# Shaping a nanobody against an archaeal winged helix-turn-helix protein

The target is an ArnR1-like winged helix-turn-helix domain-containing protein from Candidatus Bathyarchaeota archaeon, possibly a single domain of it. The site combines an arginine-rich N-terminal loop with helices bearing both hydrophobic and charged side chains.

Target sequence: MKRRRVDLNFAKIVLAELERYGPLGRTQLEKRALIKDGSRATRARFDGILQFLKEHGYVEKASAERRAPYRITGKGRRFLEAL

Starting nanobody: QVQLVESGGGLVQAGGSLKVSCAASGRTFSILDMAWFRQAPGKEREFVSGINNDGSTKYADSVKGRFTISRDNTKNTVSLQMDSLKPEDTAVYYCAATNPWFDLSDDPSDFDYWGQGTQVTVSS

All structures and changes in binding described here are computed, not measured. Numbering is sequential along each chain and follows no antibody scheme.

Initially, the binder's CDR3 loop runs along target R3 to V6, CDR1 rests on target F79 and L83, and CDR2 meets target H56 and K75. Each step mutates the best binder so far, called the incumbent.

## Step 1: I31L and D112Y

This variant is predicted to associate less readily than the starting design, which stays. In CDR1, I31 lies against target F79 and L83, while CDR3's D112 forms a salt bridge with target R5. The variant cannot be placed reliably. Either the altered branching or the lost charge could be responsible.

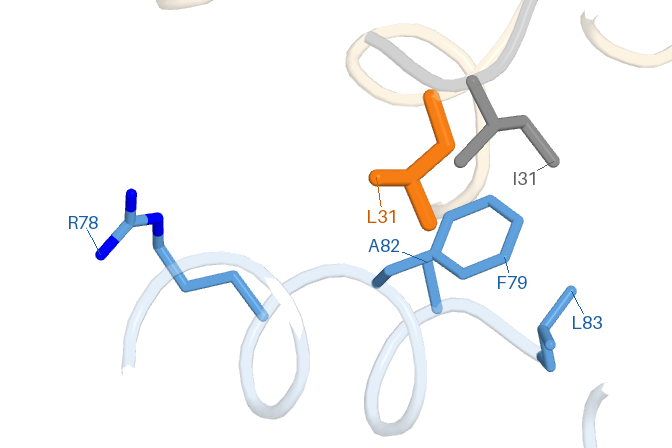
I31L beside target R78, F79, A82 and L83, with the old side chain gray, the new orange and target residues blue. Dashes in these pictures mark polar contacts in a single prediction; some don't hold up in repeat predictions, and the text doesn't count them.

## Step 2: N53D

With N53D, the binder is predicted to hold the target more tightly, and it becomes the incumbent. This CDR2 asparagine only grazes target F52, H56, Y58 and F79. Aspartate hydrogen-bonds to H56 and Y58 and packs against H56, plausibly because a carboxylate is the stronger acceptor.

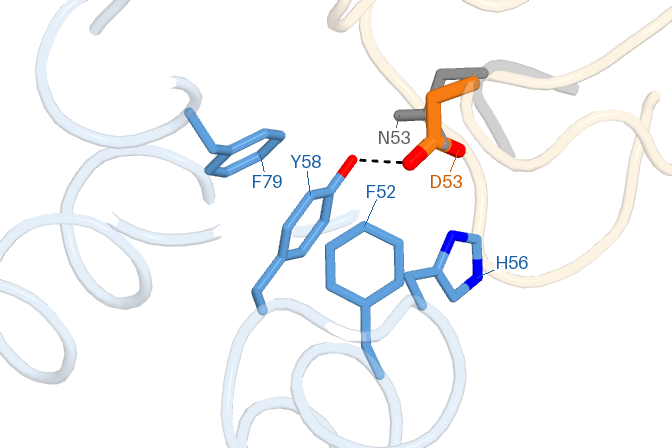
N53D with target F52, H56, Y58 and F79.

## Step 3: I31T

Following I31T, the target is expected to be bound far worse, so isoleucine stays. It contacts target F79, whereas the threonine variant has no dependable pose. A smaller, polar side chain probably suits this hydrophobic patch poorly.

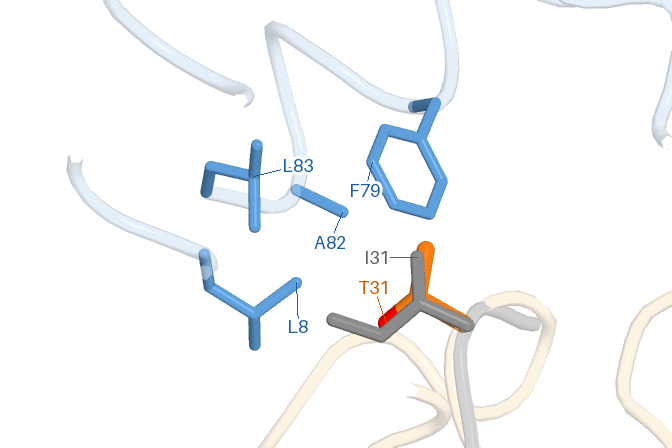
I31T laid onto the earlier pose, near target L8, F79, A82 and L83.

## Step 4: I31F and D107L

This variant is modelled to associate more readily, and both mutations are kept. Where I31 touches only target F79, phenylalanine also reaches Y58, R78 and A82. In CDR3, position 107 trades a salt bridge with target R3 for packing against it. The ring's broader contact is an appealing explanation, but neither mutation is tested alone.

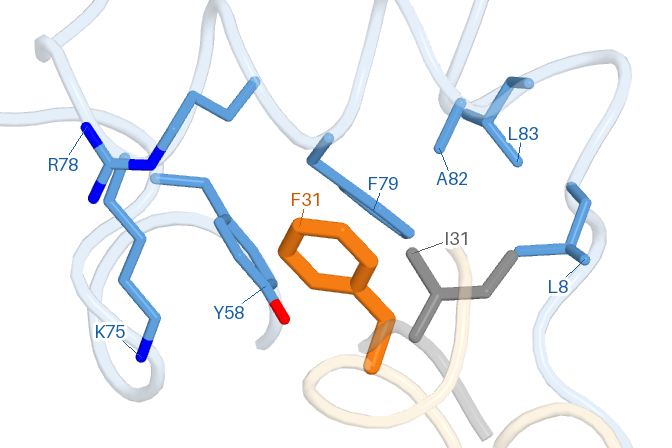
I31F among target Y58, R78, F79 and A82.

## Step 5: F31M

With F31M, predicted binding is far looser, and the incumbent stands. Methionine keeps target F79 and finds L8, but gives up Y58, R78 and A82. A flexible chain seems a poor substitute for a flat ring here.

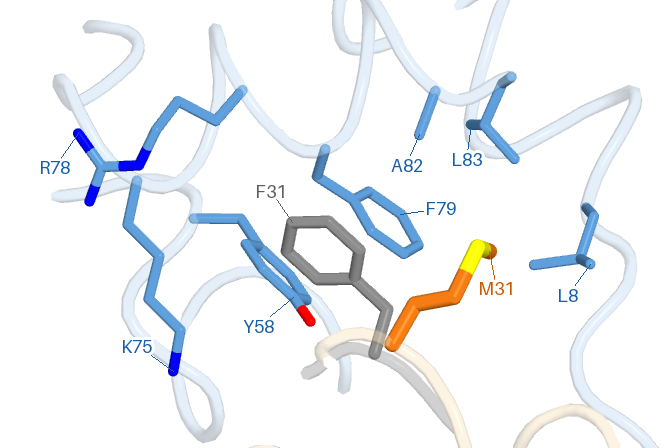
F31M among target L8, Y58, R78, F79 and A82.

## Step 6: F31W

After F31W, the target is expected to be bound worse, so F31 remains. Tryptophan contacts target F79, A82 and L83 but loses Y58 and R78. Aromaticity is apparently not enough, as the larger ring sits differently.

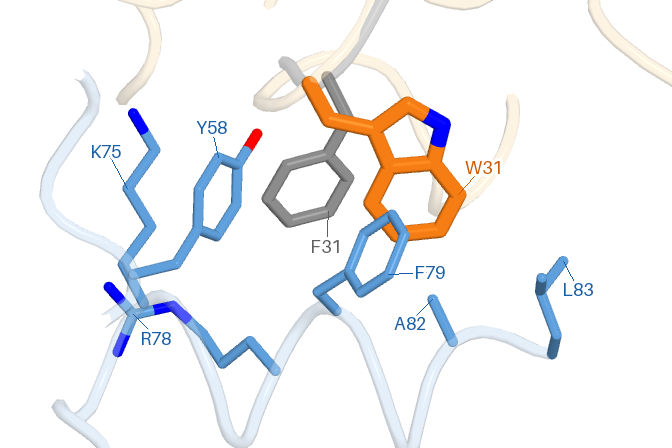
F31W among target Y58, R78, F79, A82 and L83.

## Step 7: F102W

The F102W variant is predicted to associate far less readily and is dropped. In CDR3, F102 makes a backbone-to-backbone hydrogen bond with target R4 and nestles against R4, R5, V6 and G48. No reliable pose emerges with tryptophan, which may be too bulky for the space between loop and helix.

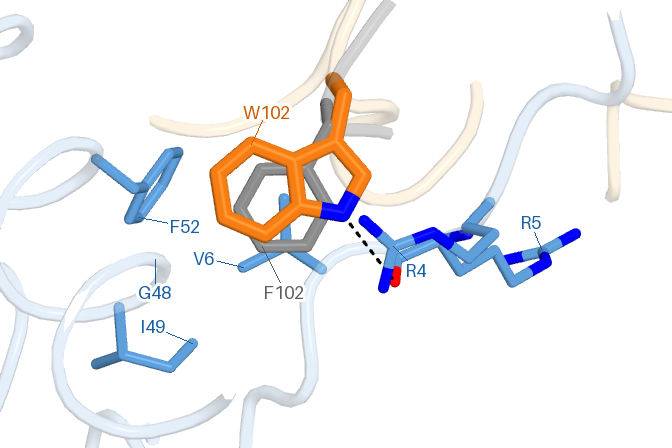
F102W with target R4, R5, V6, G48 and F52.

## Step 8: D54K

D54K tightens predicted binding and joins the incumbent. In CDR2, D54 now only packs against target H56. Lysine keeps that contact and adds a salt bridge to target E55, while binder D53 gains one to target K75. The two neighbours thus each face an opposite charge, which likely explains the gain.

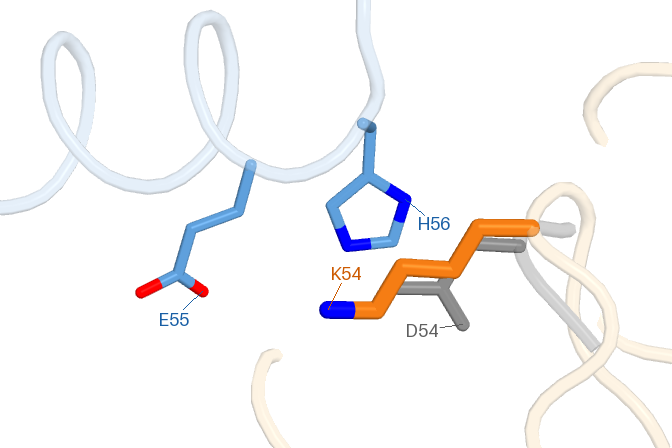
D54K beside target E55 and H56.

## Step 9: N99R and S105D

Following these CDR3 mutations, the target is expected to be bound far worse, and neither is kept. N99 rests on target L8, while S105 has no steady partner. The variant's placement is uncertain. Arginine may be unwelcome so near the target's positive loop, though S105D could also contribute.

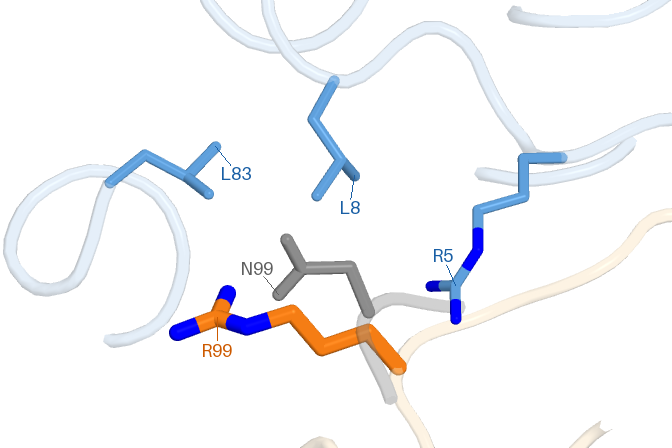
N99R near target R5, L8 and L83.

## Step 10: N52L and F102L

This variant is computed to associate far less readily, leaving the incumbent unchanged. CDR2's N52 merely brushes target H56, whereas F102 packs against target R4, R5, V6, G48 and F52. Losing that ring is the likelier cause, but paired mutations and an unresolved pose leave the question open.

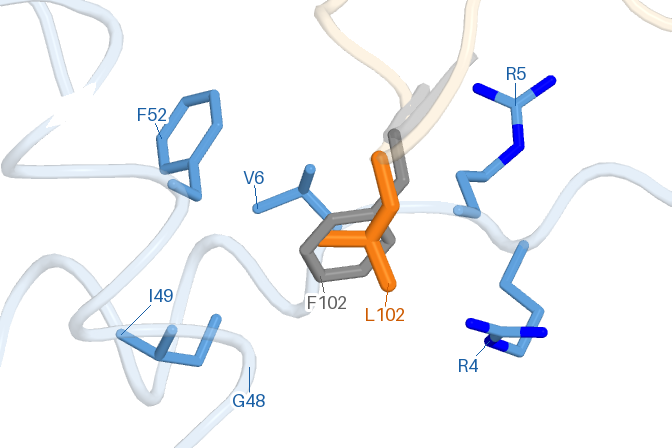
F102L with target R4, R5, V6, G48 and F52.

## Step 11: D53I

With D53I, the binder is predicted to bind far more loosely, so aspartate stays. The variant has no trustworthy pose, but isoleucine's side chain can supply neither D53's hydrogen bonds to target H56 and Y58 nor its salt bridge to target K75.

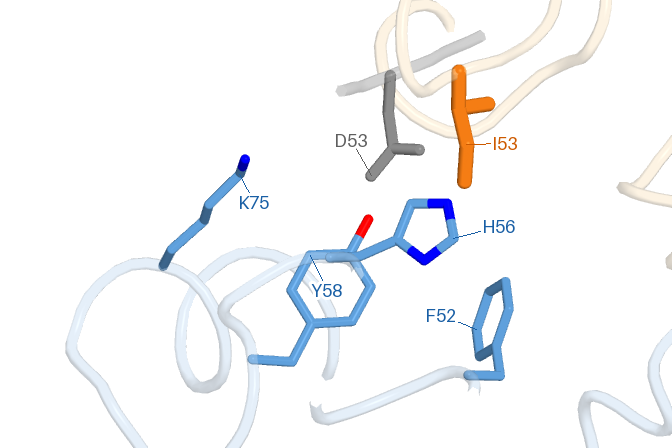
D53I with target F52, H56, Y58 and K75.

## Step 12: D53N and K54E

After these mutations, the target is expected to be bound far worse, and both are discarded. N53 still hydrogen-bonds to target H56 and Y58 but loses the H56 packing and the K75 salt bridge. E54 stays against H56 and pairs with target K75 instead of E55. Two salt bridges become one, suggesting that the charge pattern matters beyond the hydrogen bonds.

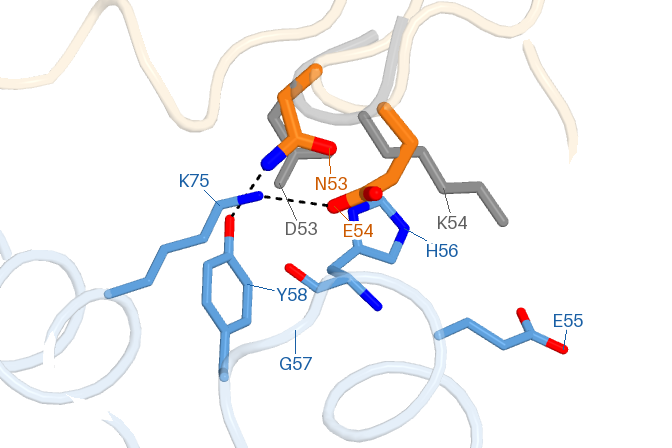
D53N and K54E with target E55, H56, Y58 and K75.

## Step 13: F31V

The F31V variant is modelled to associate less readily and is set aside. In this incumbent's structure, F31 touches target F79 and A82. Valine reaches only F79, and is presumably too short to span the patch.

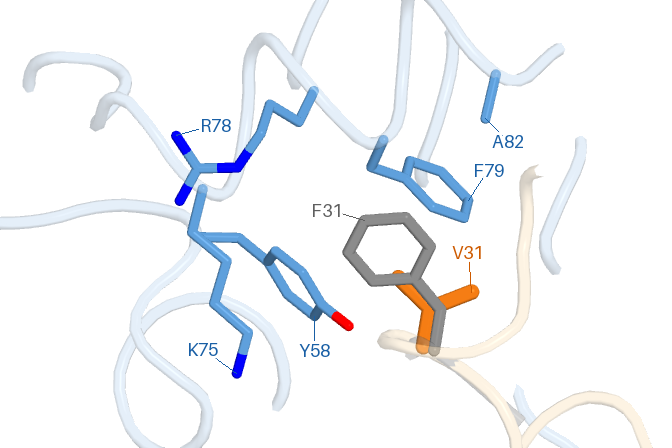
F31V near target Y58, R78, F79 and A82.

## Step 14: K58N and W101F

Together, these mutations tighten predicted binding, and both carry forward. Binder position 58, in CDR2, has no steady target contact either way. In CDR3, F101 lies along target R3, R4 and R5 just as tryptophan does, while R3's salt bridge passes from binder D110 to D106. These contacts do not clearly explain the gain.

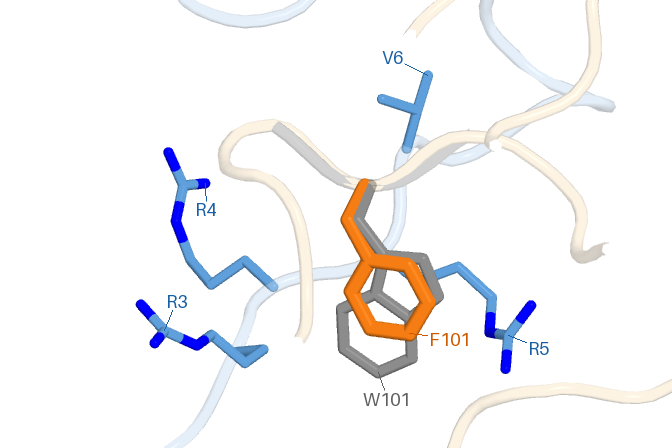
W101F along target R3 to V6.

## Step 15: F101Y and D106L

Following this CDR3 pair, the target is expected to be bound far worse, and the incumbent holds. Tyrosine keeps the packing and adds a hydrogen bond to target R5. However, L106 scarcely reaches target R3, forfeiting the salt bridge, and binder D110 loses its backbone hydrogen bond to R5. The losses may outweigh the new bond.

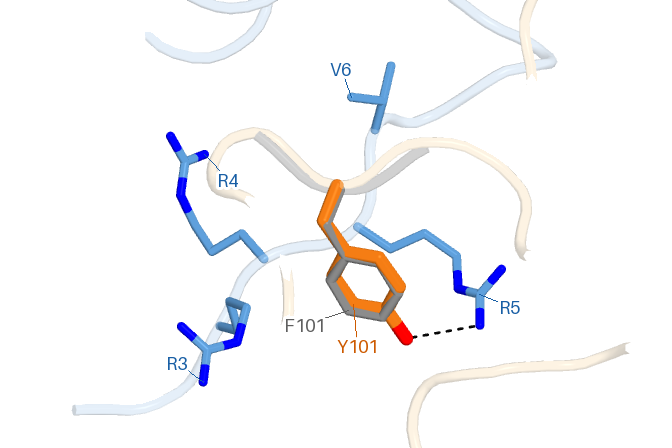
F101Y along target R3 to V6.

## Step 16: R27S and F31M

This CDR1 variant is predicted to associate less readily and is not kept. Serine loses R27's hydrogen bond to the backbone of target E81. Methionine retains only target F79, shedding Y58, R78 and A82. The setback is milder than with F31M alone, but the incumbents differ, so R27S cannot be credited.

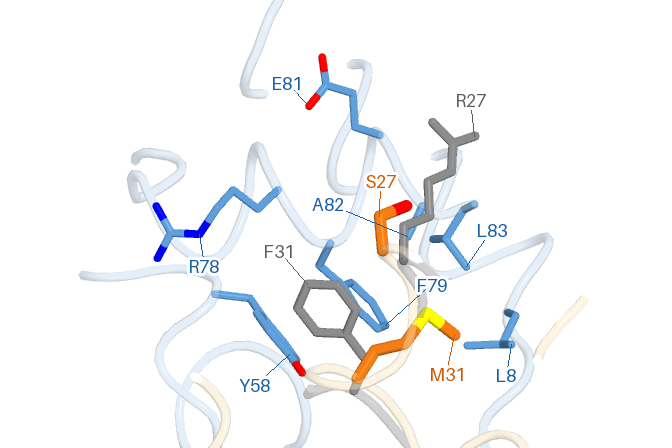
F31M and R27S with target Y58, R78, F79, E81 and A82.

## Step 17: K54E and D110Y

With K54E and D110Y, predicted binding is far looser, and the incumbent remains. K54 pairs with target E55, and CDR3's D110 makes a backbone hydrogen bond to target R5. The variant cannot be positioned confidently. Glutamate may repel E55, and tyrosine may disturb CDR3.

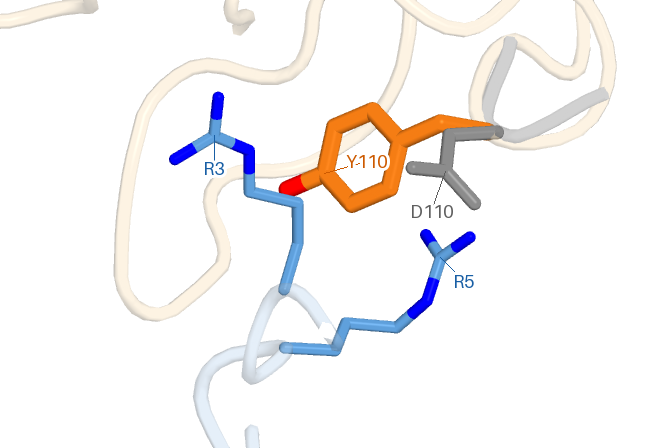
D110Y laid onto the earlier pose, near target R3 and R5.

## The final design

The best design carries I31F, N53D, D54K, K58N, W101F and D107L. It is predicted to bind far better than the start, with a confidently modelled interface.

Final sequence: QVQLVESGGGLVQAGGSLKVSCAASGRTFSFLDMAWFRQAPGKEREFVSGINDKGSTNYADSVKGRFTISRDNTKNTVSLQMDSLKPEDTAVYYCAATNPFFDLSDLPSDFDYWGQGTQVTVSS

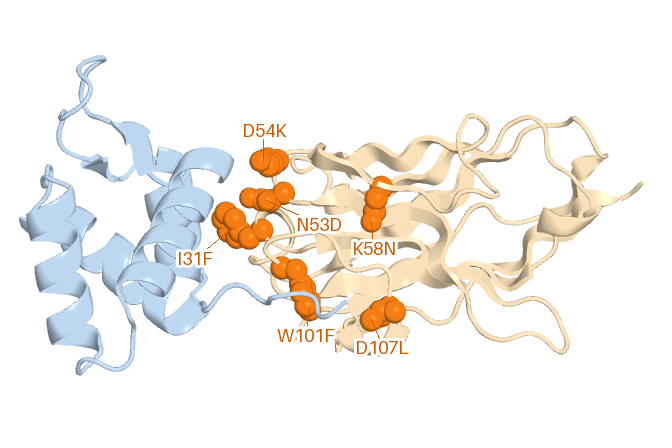
The final complex, with the target pale blue, the binder pale orange and side chains that differ from the start as orange spheres.

## What this target wants

The predictions favor phenylalanine at binder position 31, spread over the patch around target F79. Methionine, valine and tryptophan all fall short of it, and polar threonine does far worse than the original isoleucine.

In CDR2, they favor aspartate at 53, facing target H56, Y58 and K75, and lysine at 54, facing target E55. A single mutation supports each choice. Avoid a hydrophobic residue at 53 or an acidic one at 54.

In CDR3, the favored design pairs the backbones of P100 and F102 with the target's N-terminal loop, packs phenylalanines 101 and 102 against it, and offers D106 and D112 to target R3 and R5. Avoid tryptophan at 102. Leucine there, arginine at 99 and replacing the acids at 106, 110 or 112 also look risky, though each is tested only alongside another mutation.